# Antibody recognition of a PUA domain-containing protein from Thermoplasmata

Target sequence (residues cited without a prefix): MFKKLKEDDLICRFVIDGNDNKIGESIALDGDILIVKSKNKFLGIPLKHVEDVGKALKVKGLINYDKAEEMGKEWYRRNGGLQVGDSG

Starting antibody Fv (heavy chain H: and light chain L:, each numbered sequentially): VH: QVQLVQSGAEVKKPGASVKVSCKASGYTFTDYFMNWVRQAPRQGLEWMGMISAFAGNTRYAQKFKDRVTMTRDTSTSTVYMELSSLRSEDTAVYYCARGTDIGGPREGLDYWGQGTLVTVSS VL: DIVMTQTPLSLSVTPGQPASISCRSSESLEDPDGEQYLYWYLHKPGQPPQLLIYLASNRASGVPDRFSGSGSGTDFTLKISRVEAEDVGVYYCMQQFDHPLTFGGGTKVEIK

Modelled complex:
Amino acid sequence: MFKKLKEDDLICRFVIDGNDNKIGESIALDGDILIVKSKNKFLGIPLKHVEDVGKALKVKGLINYDKAEEMGKEWYRRNGGLQVGDSG
Amino acid sequence: QVQLVQSGAEVKKPGASVKVSCKASGYTFTDYFMNWVRQAPRQGLEWMGMISAFAGNTRYAQKFKDRVTMTRDTSTSTVYMELSSLRSEDTAVYYCARGTDIGGPREGLDYWGQGTLVTVSS
Amino acid sequence: DIVMTQTPLSLSVTPGQPASISCRSSESLEDPDGEQYLYWYLHKPGQPPQLLIYLASNRASGVPDRFSGSGSGTDFTLKISRVEAEDVGVYYCMQQFDHPLTFGGGTKVEIK
């Protein structure tokens, strides 16, 4: 059973992958999805894959970046953000 | 031009609440976090918390967590900071300060409001 | 919380002479990419604080080139190559590495 992370400690955190490489920074929490800004895009990462390692939030396991980006774009759109690029 | 305009000075009694407003103009309001920082007389600068103008998420300094509420109104490009259960040590100048672009790097608190003096006295 | 310690507490400087302010953090402000989350502000009387330096060494827009920042890890310096009358005020370092954001205690700069 995973420990529940405190919601107000999850935003504006550095986010790293399993190799300690920086992915980006958390900016929002959408239900159980952590929203991470990564350069010029937003990623959605399920909280069940996230561990608080003190100085950062660590994503455990392999990240499906296509799915993460899809969830981030959906979050941005739902909050009234301008769509960047078409699904052409 | 980026501009943050705060509500005027307030005098409050201990135990009351105060709500300070900060109206933003000259930039896309919802792209940024807004921070609140205060300075008590003869003291340094103290960060109180921040709010995402985009999503409304907040993060508060532990010291204020039980007494502070930050909100935003995107239709008026305004953030609010409410501090309850006021004490004499809450006498300070309260600043709003624009923070990190939600899509960009941490570039500090780059534009500040003019400050709002809140005086708490018996 | 990350503690920020500034030295000196005050400086009295002859106009045109250099000034140097030190800021030390209780923890490293460096991320995995080497970025240093250290910022410098000037708080002039009657004005809100003004951002001078971001990410340890970058001058904010409109800041004169006599201001420069340096340092890494826990040890940072703000230098003013030639102090002018308009530089009078209290200088603060700040960290944005971890929350809460924390400021140094300030360094008052005066003209003698």
């Amino acid at each position: 059973m995973f420990k529940k992370l405190k919601e107000d400690d999850l935003i504006c955190r550095f986010v790293i992958d399993g190799n300690d490489n920086k992915i980006g920074e958390s900016i929002a929490l959408d239900g159980d999805i952590l929203i991470v800004k990564s350069k010029n895009k937003f990623l959605g990462i399920p909280l069940k894959h996230v561990e608080d390692v003190g100085k950062a939030l660590k994503v455990k396991g392999l990240i499906n970046y296509d799915k993460a980006e899809e969830m981030g774009k959906e979050w941005y759109r739902r909050n009234g953000g301008l769509q960047v690029g078409d699904s052409g | 031009q980026v501009q943050l305009v705060q509500s005027g000075a307030e005098v409050k009694k201990p135990g009351a609440s105060v709500k300070v407003s900060c109206k933003a103009s000259g930039y896309t309001f919802t792209d940024y976090f807004m921070n609140w920082v205060r300075q008590a007389p003869r003291q340094g600068l103290e960060w109180m918390g921040m709010i995402s103008a985009f999503a409304g998420n907040t993060r508060y300094a532990q010291k204020f967590k039980d007494r502070v509420t930050m909100t935003r109104d995107t239709s008026t490009s305004t953030v609010y900071m409410e501090l309850s259960s006021l004490r004499s040590e809450d006498t300070a100048v309260y600043y709003c300060a624009r923070g990190t672009d939600i899509g960009g790097p941490r570039e500090g608190l780059d534009y500040w409001g003019q400050g709002t003096l809140v005086t708490v006295s018996s | 919380d990350i503690v920020m310690t500034q030295t000196p507490l005050s400086l009295s400087v002859t106009p045109g002479q250099p000034a140097s302010i030190s800021c030390r953090s209780s923890e490293s402000l460096e991320d995995p990419d080497g970025e240093q989350y250290l910022y410098w502000y000037l708080h002039k009387p009657g004005q809100p604080p003004q951002l001078l330096i971001y990410l340890a060494s970058n001058r904010a827009s409109g800041v004169p080139d006599r201001f420069s920042g340096s340092g890494s890890g826990t040890d940072f310096t703000l230098k003013i190559s030639r102090v002018e009358a308009e530089d009078v005020g209290v200088y603060y370092c700040m960290q944005q590495f971890d929350h809460p954001l924390t400021f140094g205690g300030g360094t008052k700069v005066e003209i003698k």

All structures here are computed, and every effect on binding is judged from those predicted complexes rather than measured.

## Round 1: G to H at position H:103

Changing G to H at position H:103, in CDR-H3, gives a large predicted gain. The glycine only grazes K37, K39 and F42. The histidine lies against F42 and Y76 and hydrogen-bonds to Y76, while its neighbour H:I102 gains contact with I27. A flat ring with polar nitrogens probably suits this patch because it can meet both the aromatic surfaces and the tyrosine hydroxyl. This variant becomes the parent, the design on which further mutations are made.

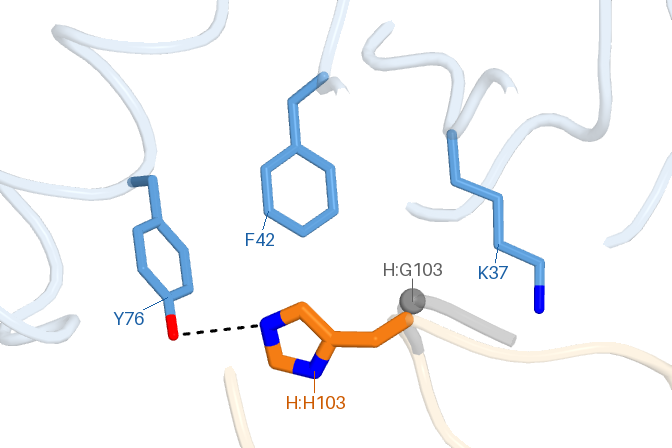
G to H at H:103 beside K37, F42 and Y76, with the old residue gray, the new one orange and target residues blue. Here and below, any dashes link polar atoms that lie close in one sampled model; a bond that most other predictions lack is treated as absent in the text.

## Round 2: F to L at position H:54

The mutation of F to L at position H:54, in CDR-H2, leaves predicted binding about the same. The phenylalanine rests on a helical patch made of W75, Y76, N79 and G81, and leucine keeps all of these except G81. A branched aliphatic group apparently covers enough of the patch to stand in for the ring. The parent is retained.

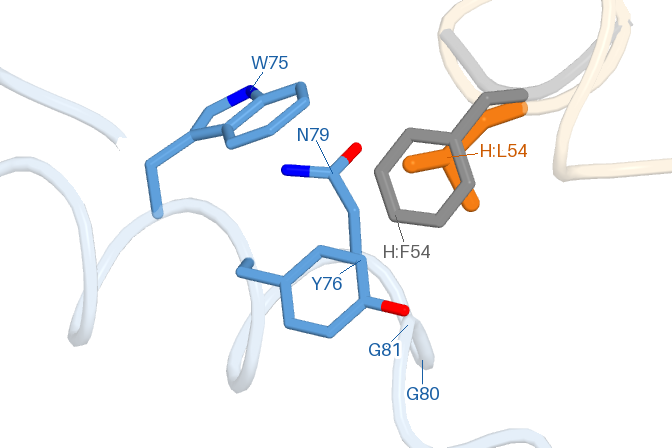
F to L at H:54, with target residues W75, Y76, N79, G80 and G81.

## Round 3: R to Y at position H:106

A change of R to Y at position H:106, in CDR-H3, brings a large predicted loss. The arginine forms a salt bridge with E25, hydrogen-bonds to the C12 backbone and lies along F14. Tyrosine touches E25 and K37, and both it and L:Y37 hydrogen-bond to E25, but the charge pair and the links to C12 and F14 disappear. Neutral hydrogen bonds seem a poor exchange for that combination, and arginine stays.

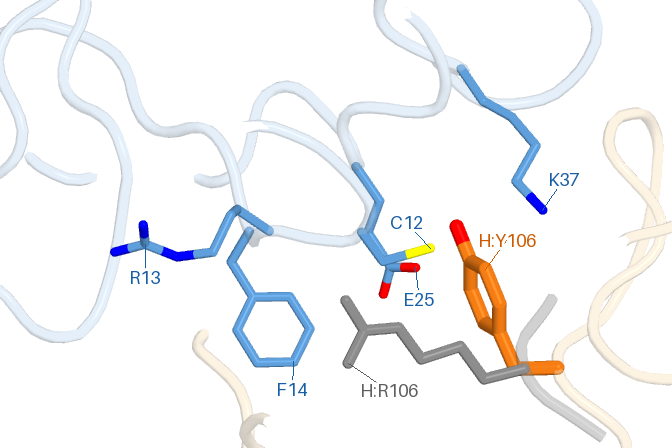
R to Y at H:106, with target residues C12, R13, F14, E25 and K37.

## Round 4: F to S at position H:54

Mutating F to S at position H:54 results in a predicted loss. Serine only brushes W75 and N79 and no longer reaches Y76 or G81. H:N57 gains a hydrogen bond to the L29 backbone, which does not make up the difference. The small polar side chain probably leaves bare a surface that phenylalanine and leucine both cover. The parent is kept.

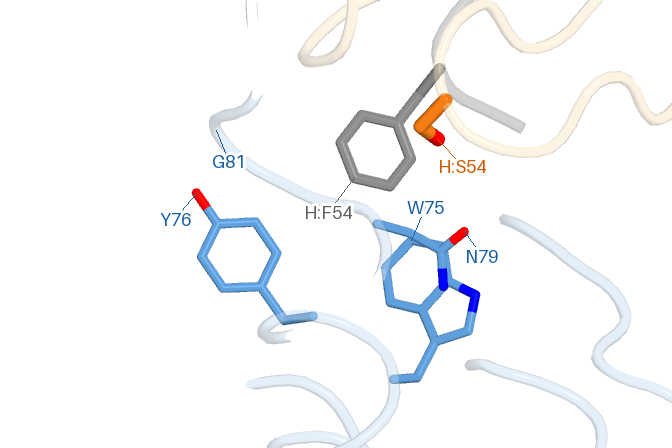
F to S at H:54, with target residues W75, Y76, N79 and G81.

## Round 5: F to M at position H:54 and A to W at position H:55

Together, F to M at position H:54 and A to W at position H:55 produce a large predicted loss. Where the alanine just skims A28 and W75, tryptophan presses against both and against I27. Methionine, however, gives up the phenylalanine's seat on the helix for faint contact with N79 and G80, and H:H103 loses its hydrogen bond to Y76. The bulky indole may displace its neighbours, but neither mutation is tested alone, so the cause remains open. Neither is carried forward.

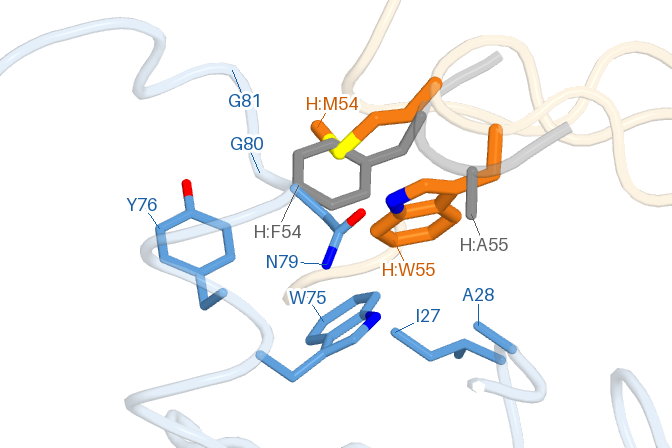
F to M at H:54 and A to W at H:55, with target residues including I27, A28, W75, Y76 and N79.

## Round 6: T to K at position H:30 and H to G at position H:103

Pairing T to K at position H:30 with H to G at position H:103 leads to a predicted loss. In CDR-H1, the threonine has no lasting contact with the target, and lysine only just reaches N79 and G80. Glycine gives up the histidine's packing against F42 and Y76 and its hydrogen bond to Y76, and H:I102 leaves I27. Round 1 suggests that removing the histidine drives the loss, although the lysine's own effect is not isolated. The parent stands.

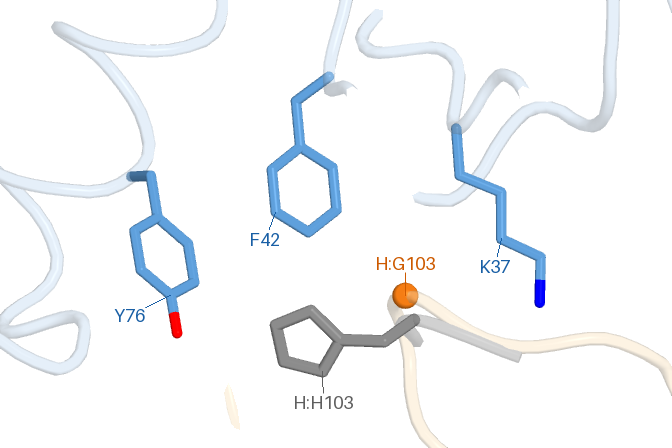
H to G at H:103, with target residues K37, F42 and Y76.

## Round 7: F to W at position H:54

With F to W at position H:54, the outcome is a predicted loss. Tryptophan still covers W75, Y76 and N79, and exchanges G81 for G80 and Q83. These contacts do not explain the decline, though the larger ring may fit the helix less comfortably. Phenylalanine remains.

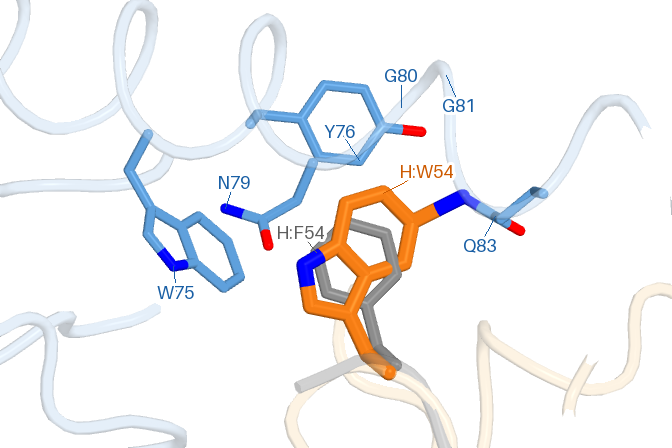
F to W at H:54, with target residues W75, Y76, N79, G80, G81 and Q83.

## Round 8: N to W at position H:57

The mutation of N to W at position H:57, in CDR-H2, gives a predicted loss. Asparagine sits against I11 and A28. Tryptophan keeps I11 and reaches E7 and L29, but leaves A28, and H:F33 loses contact with I27. The indole may be too bulky to settle here without disturbing nearby packing. It is not adopted.

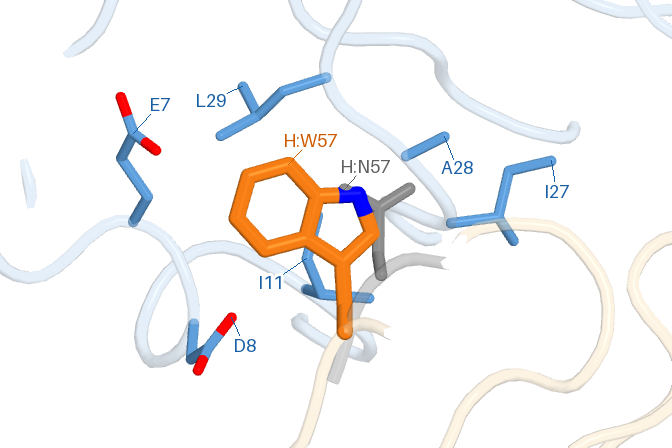
N to W at H:57, with target residues E7, D8, I11, I27, A28 and L29.

## Round 9: Y to G at position L:37

Changing Y to G at position L:37, in CDR-L1, makes little predicted difference. The tyrosine touches F14 and hydrogen-bonds to K22, whereas glycine makes no persistent contact. Meanwhile, L:P32 settles against F14 and I16, and H:R59 forms a salt bridge with D9. These adjustments may offset the missing ring. The parent keeps its tyrosine.

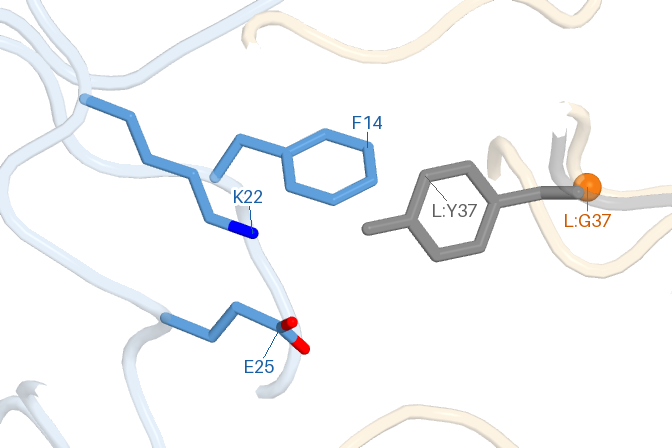
Y to G at L:37, with target residues F14, K22 and E25.

## Round 10: R to K at position H:59

The exchange of R to K at position H:59, in CDR-H2, is neutral in the prediction. Arginine contacts D9 and I11 and hydrogen-bonds to the I11 backbone, but lies near the like charge of R13. Lysine contacts D8 and I11 and bonds to both backbones, while H:N57 loses its contact with I11. Either long, positive hydrogen-bond donor appears to serve beside this acidic stretch. The parent is unchanged.

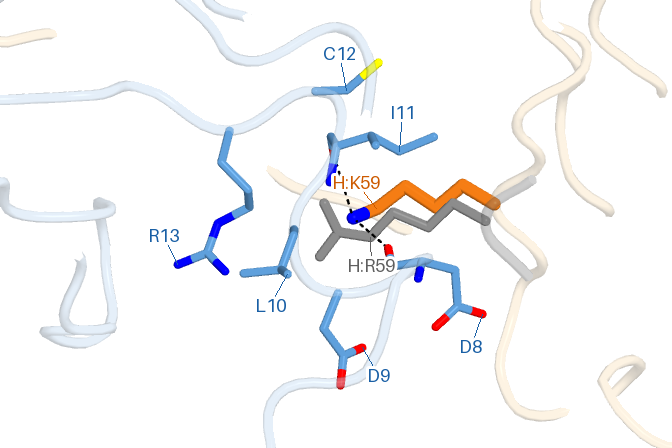
R to K at H:59, with target residues D8 through R13.

## Round 11: D to Q at position H:101

After a change of D to Q at position H:101, in CDR-H3, predicted binding holds level. Both residues hydrogen-bond to K37 through their own backbone, which may be why the side chain's charge matters little. H:K65 gains packing against D8, and H:H103 loses its hydrogen bond to Y76. That bond can evidently go without a net penalty in this setting. The mutation is set aside.

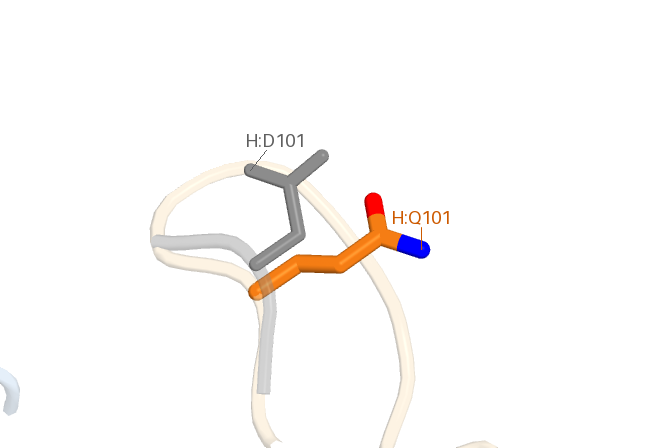
D to Q at H:101, with no target residue near enough to be drawn.

## Round 12: R to P at position H:106

Mutating R to P at position H:106 causes a predicted loss. Proline has neither a charge nor a hydrogen-bond donor, and the arginine's links to C12, F14 and E25 shrink to a glancing contact with E25. New hydrogen bonds, from H:R59 to the D8 backbone and from L:Y37 to E25, do not restore the balance. As in round 3, the reach and charge of arginine seem to matter, and the parent is retained.

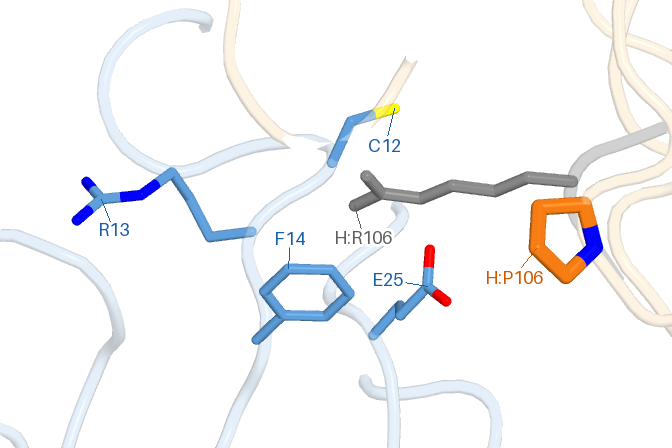
R to P at H:106, with target residues C12, R13, F14 and E25.

## Round 13: P to R at position L:32

For P to R at position L:32, in CDR-L1, the result is a large predicted loss. The proline rests against K22. The variant cannot be placed reliably on the target, so it offers no contacts to explain the result. A positive charge beside K22, or a loop no longer stiffened by proline, could be responsible. Proline stays.

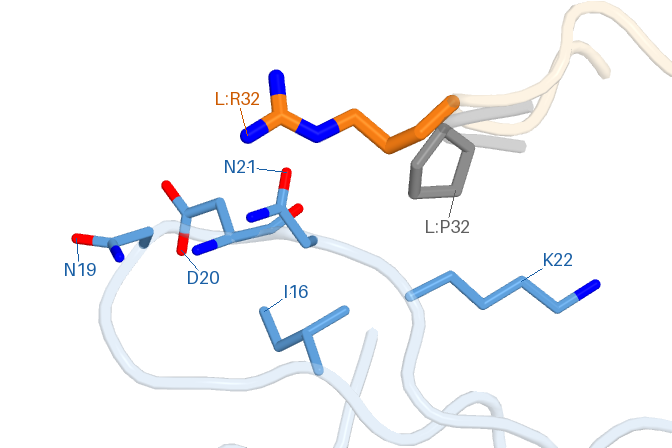
P to R at L:32, with the variant laid onto the parent's pose near target residues I16, N19, D20, N21 and K22.

## Round 14: N to Q at position H:57

Changing N to Q at position H:57 yields a predicted gain. Glutamine preserves the contacts with I11 and A28, adds L29 and hydrogen-bonds to the L29 backbone. Asparagine makes such a bond in the altered loop of round 4, but the extra methylene probably brings it within reach while H:F54 stays in place. A slender amide appears to suit this strand better than the indole of round 8. The variant becomes the parent.

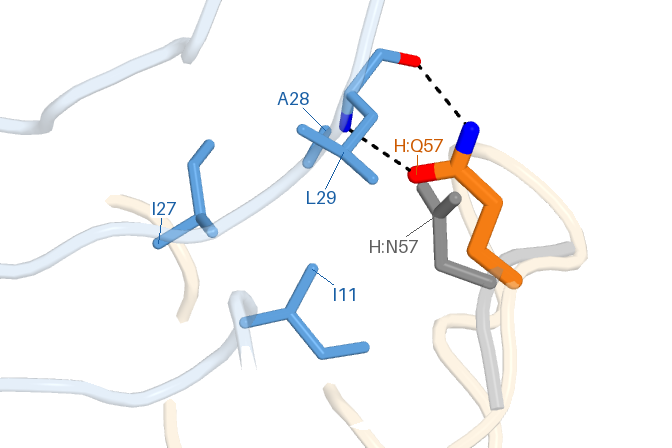
N to Q at H:57, with target residues I11, I27, A28 and L29.

## Round 15: E to W at position L:27

The mutation of E to W at position L:27, in CDR-L1, has no clear predicted effect. A salt bridge with K55 gives way to packing against the same lysine, and L:D31 loses contact with F14. The charge pair may contribute little, or the ring may replace it with something of similar worth. Glutamate is kept.

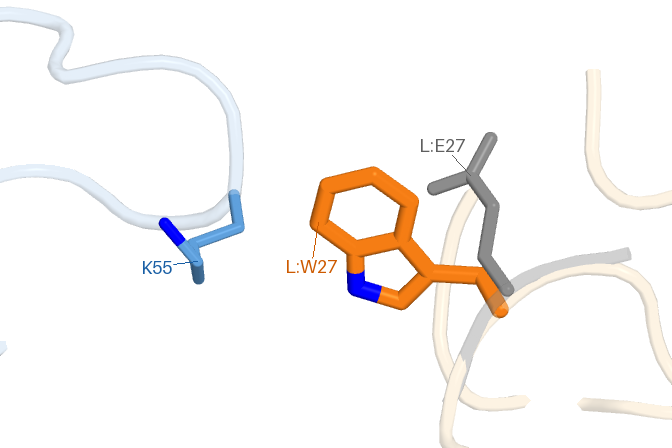
E to W at L:27, with target residue K55.

## Round 16: I to L at position H:102

With I to L at position H:102, in CDR-H3, the prediction is essentially unchanged. Isoleucine touches both I27 and F42, and leucine only I27. The contact with F42 may be dispensable because H:H103 also covers that ring. The parent carries on with isoleucine.

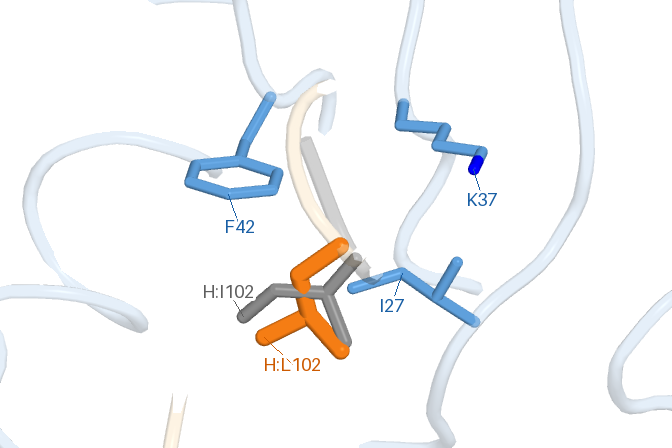
I to L at H:102, with target residues I27, K37 and F42.

## Round 17: A to V at position H:55 and D to S at position H:101

Combining A to V at position H:55 with D to S at position H:101 brings a predicted gain. The alanine scarcely reaches A28, whereas valine fits against W75 and N79, next to H:F54. Serine keeps the backbone hydrogen bond to K37. Wider hydrophobic coverage of the helix is a plausible explanation, but neither mutation is tested alone and the credit cannot be divided. Both pass into the new parent.

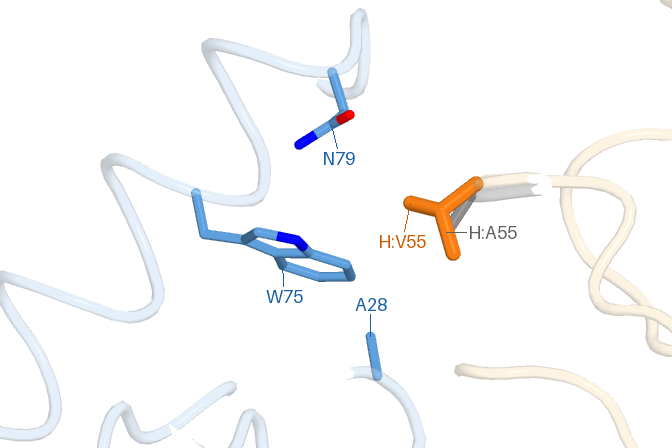
A to V at H:55, with target residues A28, W75 and N79.

## Round 18: D to Q at position L:31

A change of D to Q at position L:31, in CDR-L1, leaves predicted binding much as it is. Glutamine maintains the contact with F14 but cannot form the aspartate's salt bridge with K22. L:D33 takes over that pairing, while L:P32 loses contact with the lysine. A second acidic residue in the loop seems to cushion the change. The parent is retained.

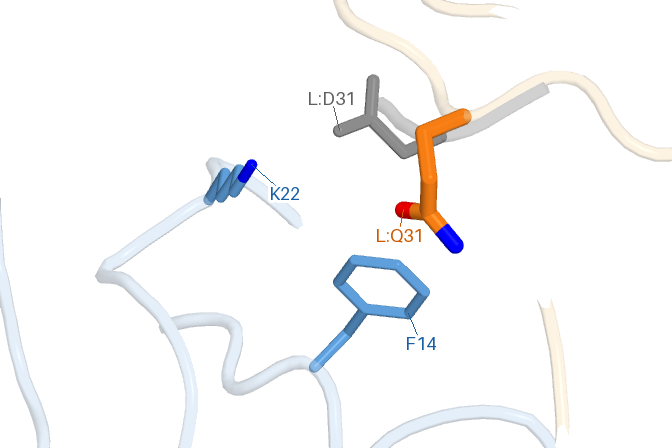
D to Q at L:31, with target residues F14 and K22.

## The resulting design

The best design overall is the parent established in round 17. It carries G to H at position H:103, N to Q at position H:57, A to V at position H:55 and D to S at position H:101. It shows a large predicted gain over the start, and its interface is modelled with confidence.

Final sequence: VH: QVQLVQSGAEVKKPGASVKVSCKASGYTFTDYFMNWVRQAPRQGLEWMGMISAFVGQTRYAQKFKDRVTMTRDTSTSTVYMELSSLRSEDTAVYYCARGTSIHGPREGLDYWGQGTLVTVSS VL: DIVMTQTPLSLSVTPGQPASISCRSSESLEDPDGEQYLYWYLHKPGQPPQLLIYLASNRASGVPDRFSGSGSGTDFTLKISRVEAEDVGVYYCMQQFDHPLTFGGGTKVEIK

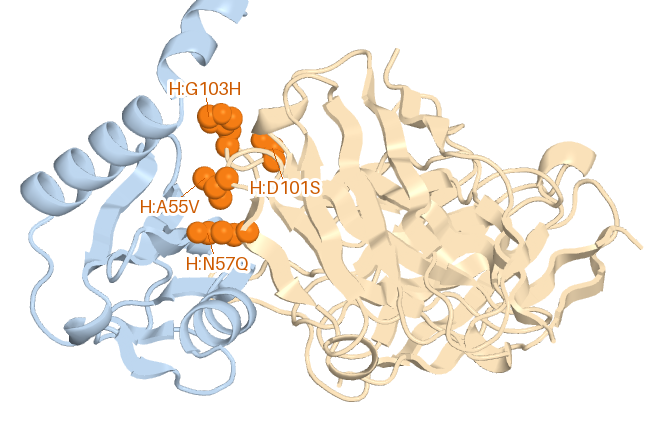
The whole final complex, with the target pale blue, the binder pale orange and the side chains that differ from the start as orange spheres.

## What this target wants from a binder

Around F42, W75, Y76 and N79, the predictions favor close coverage by side chains of moderate size. Histidine at H:103 supplies a ring and a hydrogen bond, and gives the clearest gain of any single mutation. Phenylalanine or leucine suits H:54, and isoleucine or leucine suits H:102. Valine at H:55 is favored in combination with serine at H:101, a position that meets K37 through its backbone.

Along the target's strands, the models favor polar groups with enough reach: arginine at H:106 to join E25, F14 and the C12 backbone, and glutamine at H:57 for the L29 backbone. Arginine or lysine at H:59 serves the nearby I11 backbone. H:F33, H:M50 and L:H99 surround C12, L:F97 meets F14 and H:K65 pairs with D8, though none of these is varied. Near K22, the predictions support keeping L:P32 and are consistent with a need for an acidic neighbour, while the single changes tried at L:27, L:31 and L:37 are tolerated.

The predictions disfavor serine or tryptophan at H:54, tryptophan at H:57, and methionine at H:54 paired with tryptophan at H:55. They also count against glycine at H:103, tyrosine or proline at H:106, and arginine at L:32. On this surface, added bulk appears to help predicted binding only when it fits without unsettling the contacts around it.